# Reviewing a helical minibinder against a molybdopterin-binding domain protein

The starting design was an 80-residue helical minibinder, rich in lysine and glutamate, that could not be placed on its target with any confidence. That target was an oxidoreductase molybdopterin binding domain-containing protein from Betaproteobacteria, possibly a single domain of it.

Target sequence: MPGGSMTITLTAGAIALALDPDLLWDDEFAWAATEQSFTRGLTGKPIIQAALRQAGRPITLRNEDDSSAWMTRADMAQLQAWADTPDLRLTLTLRGTAYLVVFRHHDGGPFEARPLVHYADPVPADWVLATLRFMTVTE

Starting binder: ANREAIKVLKLLLKQLKRYKSEEDAKEIAKLEKKVKKLIKELKVDPDSPEMSEKDRAKMEKLMAEGMARVEEIKAARRAQ

Predicted starting complex, target first:
Amino acid sequence: MPGGSMTITLTAGAIALALDPDLLWDDEFAWAATEQSFTRGLTGKPIIQAALRQAGRPITLRNEDDSSAWMTRADMAQLQAWADTPDLRLTLTLRGTAYLVVFRHHDGGPFEARPLVHYADPVPADWVLATLRFMTVTE
Amino acid sequence: ANREAIKVLKLLLKQLKRYKSEEDAKEIAKLEKKVKKLIKELKVDPDSPEMSEKDRAKMEKLMAEGMARVEEIKAARRAQ
């Protein structure tokens, strides 16, 4: 990989995986740190309580359309190996910011992928379209 | 099989167009022409149960060439 400044990488231990830079952060603005509850008192007056969430921001990366951010079967094999490892923390570098993440196993699964072309004899270089699901953790 | 291949080849054309620049235009146009030619050949029998070995080899070569070129352009843009 050239020494570009704005790549998407996923690292665990000694292994770094370069992800396609055109992956879309689907839920970038679908989350806020504030958790709020709301009730009404006996007079009907609103009672609002709020606190900061400690972590757990979702990061969903996907192709924008079928003609962008093609990944490979080899990429998916590495992602599968990581997702099959319990308690693994990964560093996701996204637009110059490093996030400590885990795969989201509870919210649709860690990823989805489908081949662009279905062959009976697939090889590691074959293209796939993928959605990757992470969430932030504090460590 | 051929119908699915036509769909993927059209997606490759969109990628080539997305990353086409003035510097790369002539080379990308040559690839586009080859991809369009294969699409036309596959449209003769789009519902074939299997893609011929010759057509599969052509498709694999074009996919490899096209995506290698796209990745080179992406890498060059990231380095700027």

All structures and binding outcomes here were computed, and none was checked by experiment. Each mutant was made from and compared with the parent, the best binder up to that point.

## L42F

The predicted affinity conferred by L42F roughly equalled that of the parent. A larger, aromatic side chain on helix 2 left the binder's placement unresolved, and the edit was not kept.

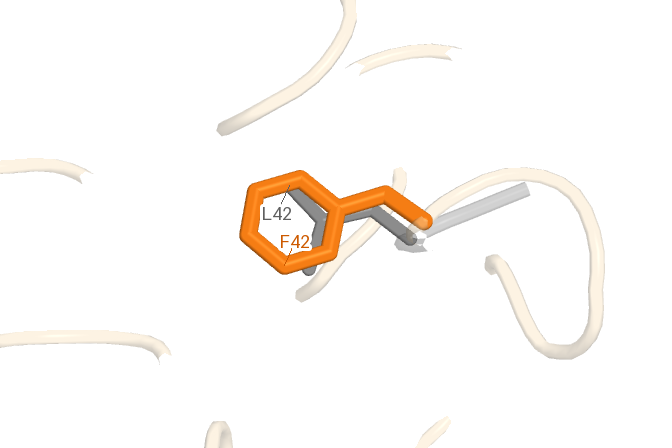
L42F, with the old side chain gray and the new one orange; target residues, blue in the close-ups, were too distant to draw here. Only one of the repeated predictions is pictured each time, with dashes for its possible hydrogen bonds; the text counts only contacts that most of the models share.

## L12V

For L12V, the prediction was essentially no change in binding. Neither leucine nor the shorter valine at this helix 1 position gave a reliable complex, and leucine stayed.

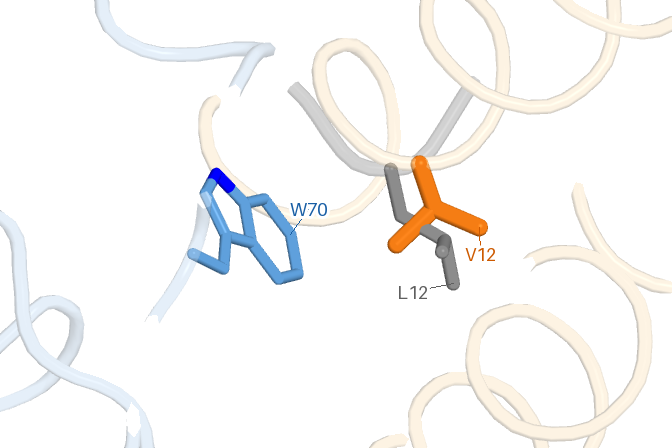
L12V beside target Trp70.

## R56K and R78Q

Judged against the parent, R56K with R78Q conferred no clear change in predicted binding and was set aside. This mutant did take up a defined position: binder Gln78 lay against target Met6, Thr7 and Pro21, with a hydrogen bond to Thr7 and a backbone-to-backbone one to Gly4. Binder Lys56, also on helix 3, made no consistent contact.

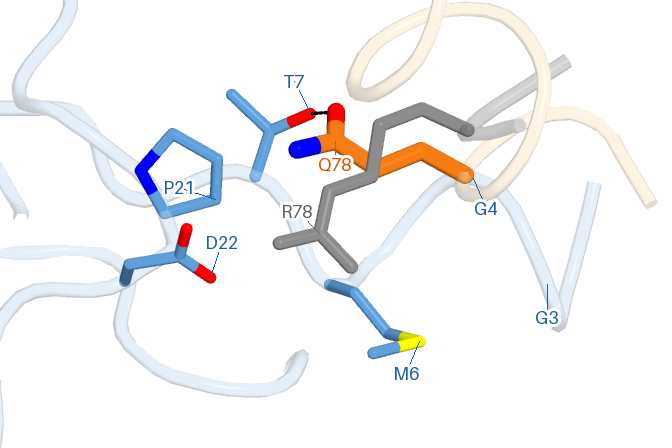
R78Q with target Gly4, Met6, Thr7 and Pro21.

## L11Y and K14H

The expected effect of L11Y with K14H was weaker binding, so both were discarded. Neither parent nor mutant docked convincingly, leaving no contacts to explain the loss or assign it to either helix 1 edit.

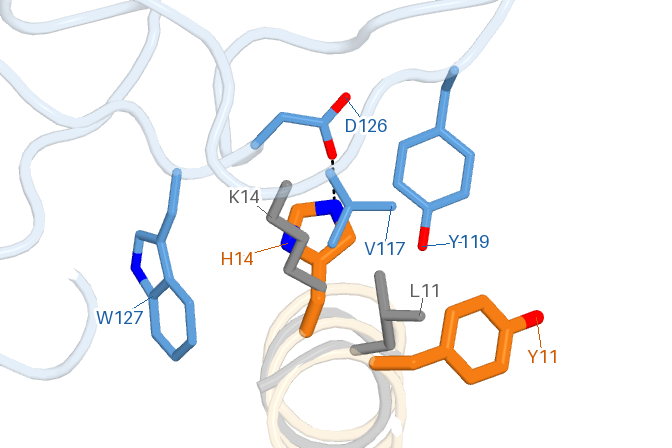
L11Y and K14H, with the old binder laid onto the new pose, near target Val117, Tyr119, Asp126 and Trp127.

## L11N

The L11N mutant was predicted to bind worse and was dropped. A small polar amide replaced a hydrophobic side chain, but the complex remained too uncertain to show why that hurt.

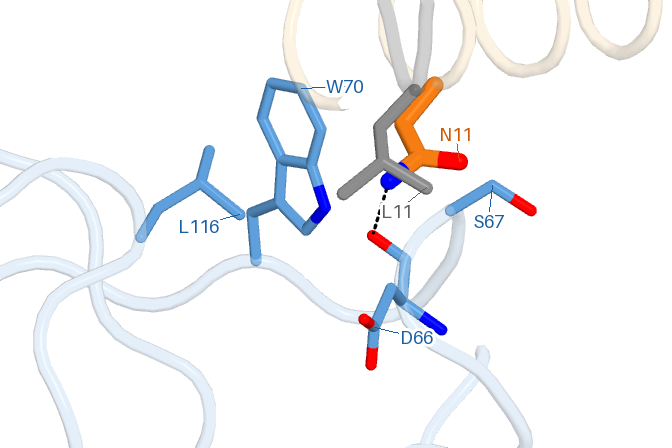
L11N with target Asp66, Ser67, Trp70 and Leu116.

## L11R

Applied to this binder, L11R was predicted to be detrimental to binding and was rejected. Again there were no dependable contacts. With aromatic, polar and charged replacements all appearing in poorer mutants, position 11 seemed to prefer leucine's aliphatic shape.

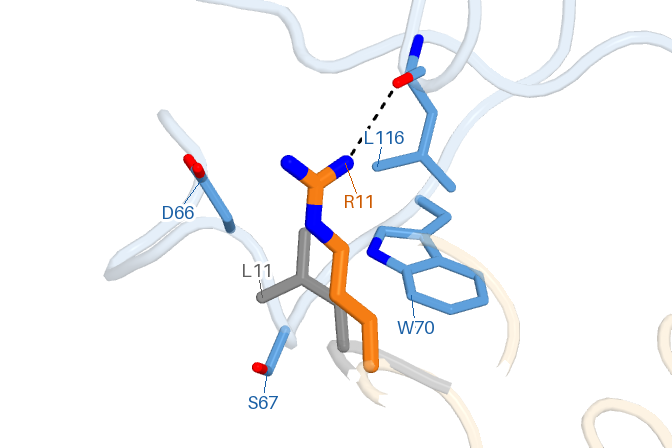
L11R with target Asp66, Ser67, Trp70 and Leu116.

## V8A

The predicted affinity conferred by V8A exceeded that of the parent, and this mutant replaced it. The binder now docked confidently, with Ala8 on helix 1 resting against target Leu116. Alanine is smaller than valine and more comfortable in a helix, so it may have let helix 1 settle against the target's loops.

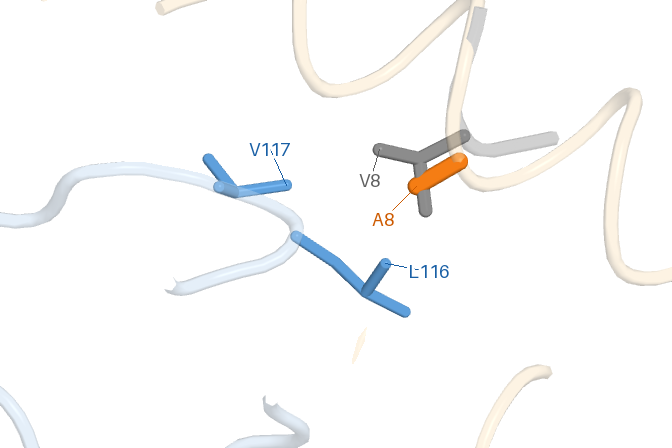
V8A beside target Leu116 and Val117.

## Q15I

For Q15I, the prediction was reduced binding, so glutamine stayed. Binder Gln15 on helix 1 had leaned on target Ser67 and hydrogen-bonded to its backbone. Isoleucine touched both Ser67 and target Trp70 but lost that bond, which the added hydrophobic contact apparently could not replace.

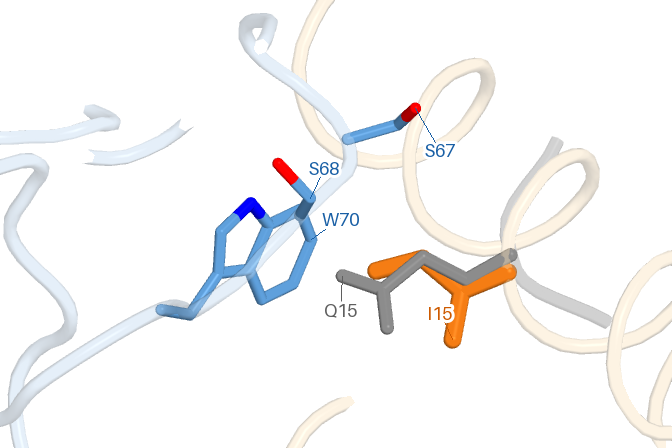
Q15I with target Ser67, Ser68 and Trp70.

## R56M and M63I

Judged against the parent, R56M with M63I diminished predicted binding and was discarded. On helix 3, binder Arg56 had formed salt bridges with target Asp121 and Asp126, bonded to the Asp121 backbone and lain against Tyr119. Methionine kept only the Tyr119 contact. Binder Ile63 merely grazed target Trp70 and Trp127, where Met63 had packed.

Elsewhere, binder Arg18 lost its bond to the target's Ser67 backbone and paired with target Glu64, while binder Met59 reached Tyr119. Either edit could have caused the decline.

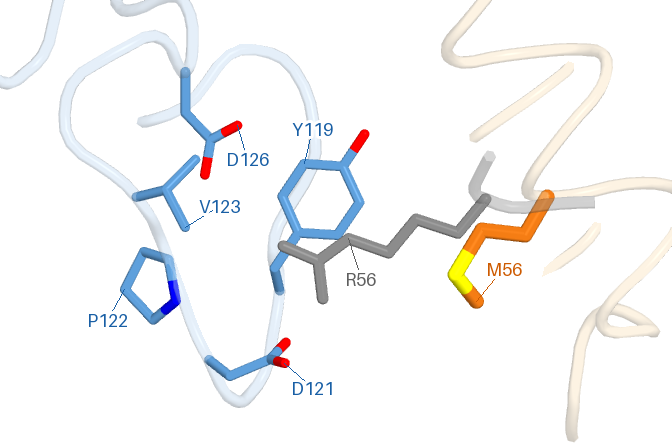
R56M with target Tyr119, Asp121 and Asp126.

## Y19R

The expected effect of Y19R was neither stronger nor weaker binding, and tyrosine stayed. On helix 1, the hydrogen bond from Tyr19 to target Asp22 became a salt bridge, and binder Leu11 gained a backbone hydrogen bond with target Ser67. Either polar partner seemed to satisfy Asp22.

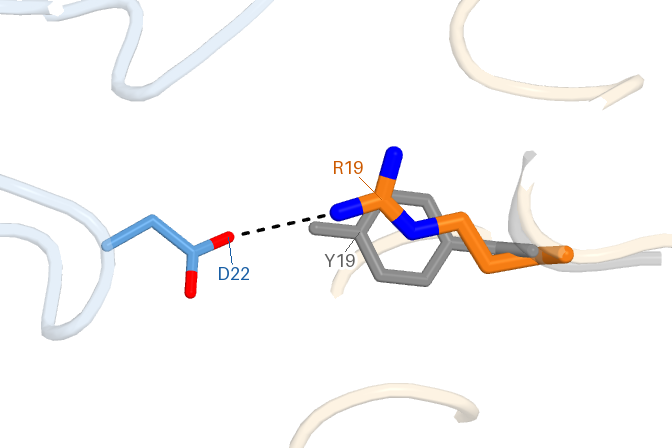
Y19R beside target Asp22.

## R56K

The R56K mutant was predicted to bind worse and was dropped. Although lysine kept the positive charge, the complex became uncertain. Arginine's broad guanidinium group was probably better at spanning target Asp121 and Asp126. The same edit had passed without loss alongside R78Q, but that parent had no defined interface to lose.

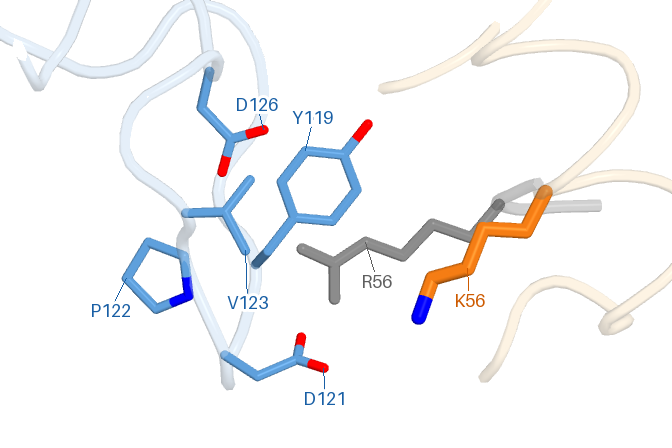
R56K with target Tyr119, Asp121 and Asp126.

## K14I and E71K

Applied together, K14I and E71K were predicted to benefit binding, and both were carried forward. Binder Ile14 rested on target Ser67, as lysine had. On helix 3, Glu71 had sat near the like-charged target Asp20, whereas Lys71 only brushed target Trp127. Binder Leu11 gained a backbone hydrogen bond with Ser67, and binder Ala8 left target Leu116. Relief of repulsion was a plausible cause, though neither edit was tested alone.

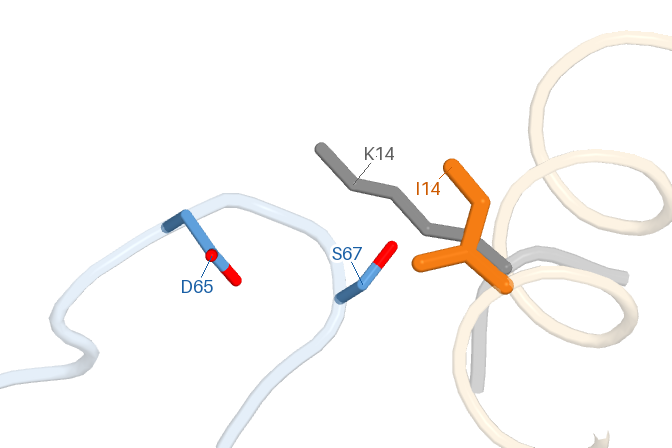
K14I with target Asp65 and Ser67.

## K74I

The predicted affinity conferred by K74I trailed far behind that of the parent, so lysine stayed. Binder Lys74 on helix 3 had formed salt bridges with target Asp20 and Asp22. With uncharged isoleucine, the binder had no reliable placement, suggesting that this pairing anchored the helix.

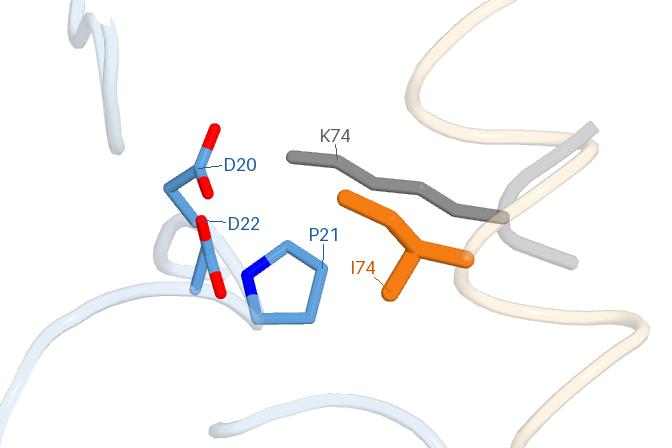
K74I with target Asp20, Pro21 and Asp22.

## E60S

For E60S, the prediction was enhanced binding, and the mutant became the parent. Binder Glu60 on helix 3 had held a negative charge near target Asp126. Serine made no lasting contact, so the gain probably came from removing repulsion. Around target Ser67, binder Arg18 also gained a hydrogen bond, and binder Leu11 exchanged its backbone bond for packing.

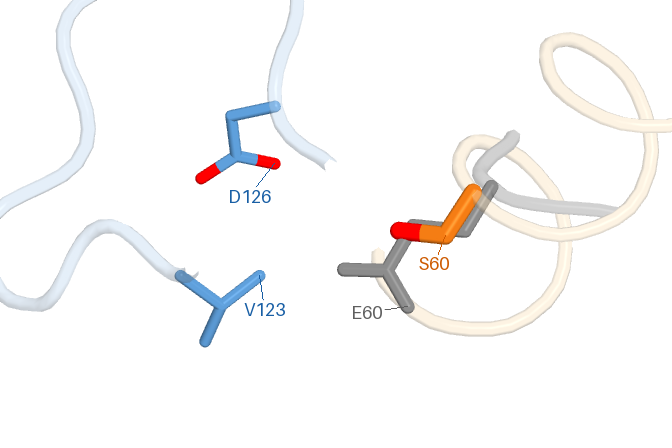
E60S with target Val123 and Asp126.

## R18A

Judged against the parent, R18A diminished predicted binding and was rejected. Binder Arg18 on helix 1 had formed a salt bridge with target Asp65 and hydrogen bonds to the side chain and backbone of Ser67. Alanine offered none of these, which likely explained the loss.

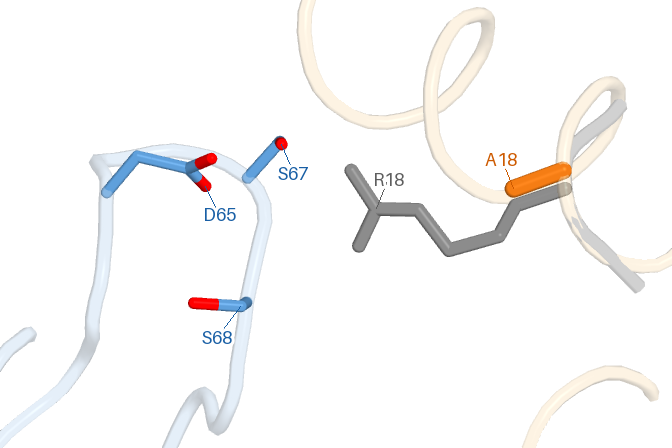
R18A with target Asp65, Ser67 and Ser68.

## Q15R

The expected effect of Q15R was much weaker binding, and it was discarded. Arginine kept the bond to the target's Ser67 backbone and added a salt bridge with target Asp22. However, binder positions 14 and 15 stopped packing against Ser67, binder Arg18 lost its bond to that backbone, and binder Tyr19 lost its bond to Asp22. The longer side chain seemingly gained its partner at its neighbors' expense.

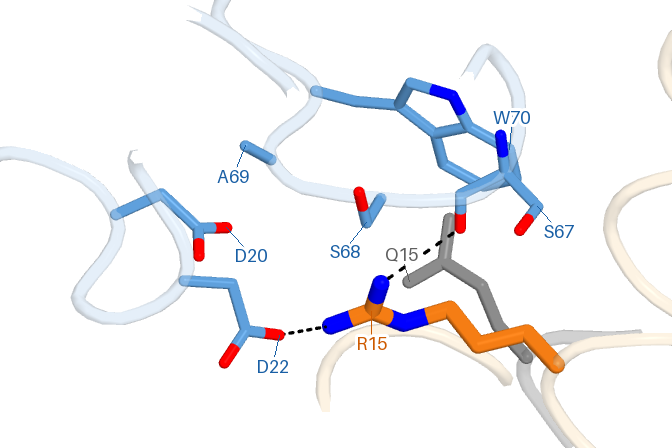
Q15R with target Asp20, Asp22, Ser67 and Trp70.

## A1S and R78A

The mutant carrying A1S and R78A showed no real gain or loss in predicted binding and was not kept. At the binder's N-terminus, Ser1 lost alanine's faint contact with target Val117 and His118. Binder Arg78 had lain against target Met6 and Pro21, while Ala78 only skimmed Gly3 and Met6. The salt bridge from binder Arg18 to target Asp65 also disappeared, apparently at little cost.

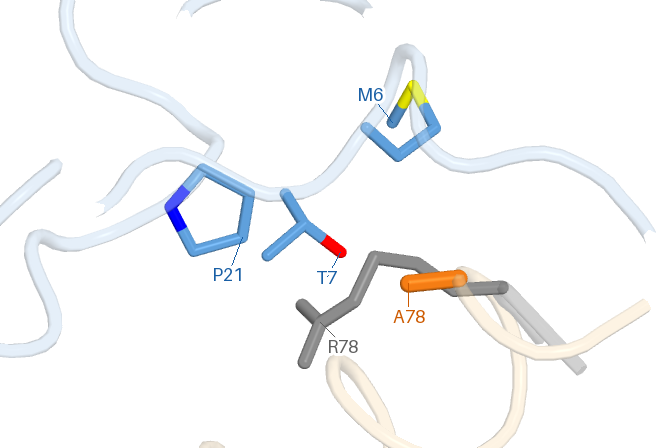
R78A with target Met6, Thr7 and Pro21.

## K10E

Applied to this binder, K10E was predicted to be neutral for binding and was not adopted. Neither side chain at this helix 1 position engaged the target steadily, which probably made the charge reversal tolerable. Binder Lys74 gained packing against target Asp22 without evident benefit.

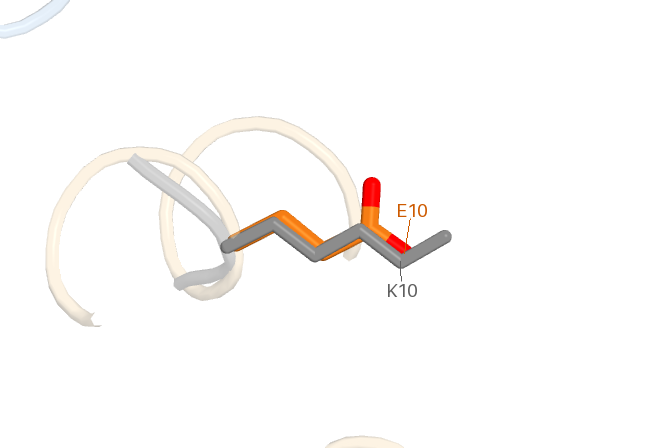
K10E, with no target residue near enough to draw.

## The final design and what the target wanted

The best design carried V8A, K14I, E60S and E71K. It had a confidently modelled interface and was predicted to bind far better than the start.

Final binder: ANREAIKALKLLLIQLKRYKSEEDAKEIAKLEKKVKKLIKELKVDPDSPEMSEKDRAKMSKLMAEGMARVKEIKAARRAQ

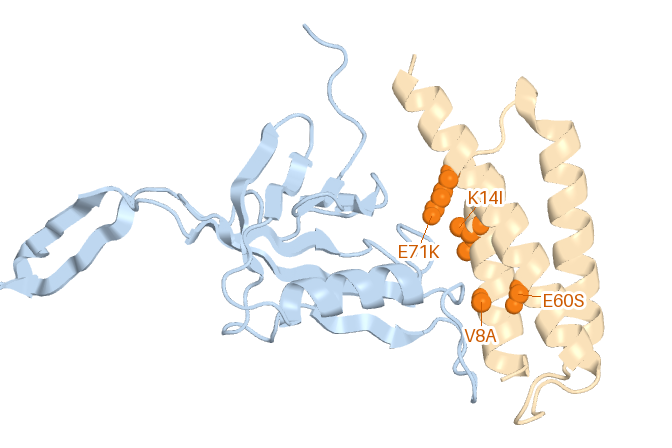
The final complex, with the target pale blue, the binder pale orange and side chains that differ from the start as orange spheres.

The predictions favored helices 1 and 3 lying across the target's acidic loops with well-placed positive charges. Binder Lys74 served target Asp20 and Asp22, and binder Arg56 served Asp121 and Asp126, where lysine was no substitute. Target Ser67 called for hydrogen-bonding partners, supplied by binder Gln15 and Arg18. Binder position 19 accepted tyrosine or arginine opposite Asp22.

Hydrophobic side chains covered the target's tryptophans: binder Leu11 and Leu12 met Trp70, and binder Met63 and Met67 met both Trp70 and Trp127. Binder Ile14 lay against Ser67, and small alanine was preferred to valine at position 8. Binder Glu4 contacted target Val117 and His118, though, like Met67, it was never varied.

The predictions argued against acidic side chains near target aspartates, as at binder position 60 and possibly 71. They also disfavored replacing Leu11 or Gln15, or stripping the basic side chains from positions 18, 56 and 74, whereas positions 1, 10 and 78 tolerated the edits tried. An added salt bridge was no guarantee of better predicted binding, particularly when it came at the cost of the contacts around target Ser67.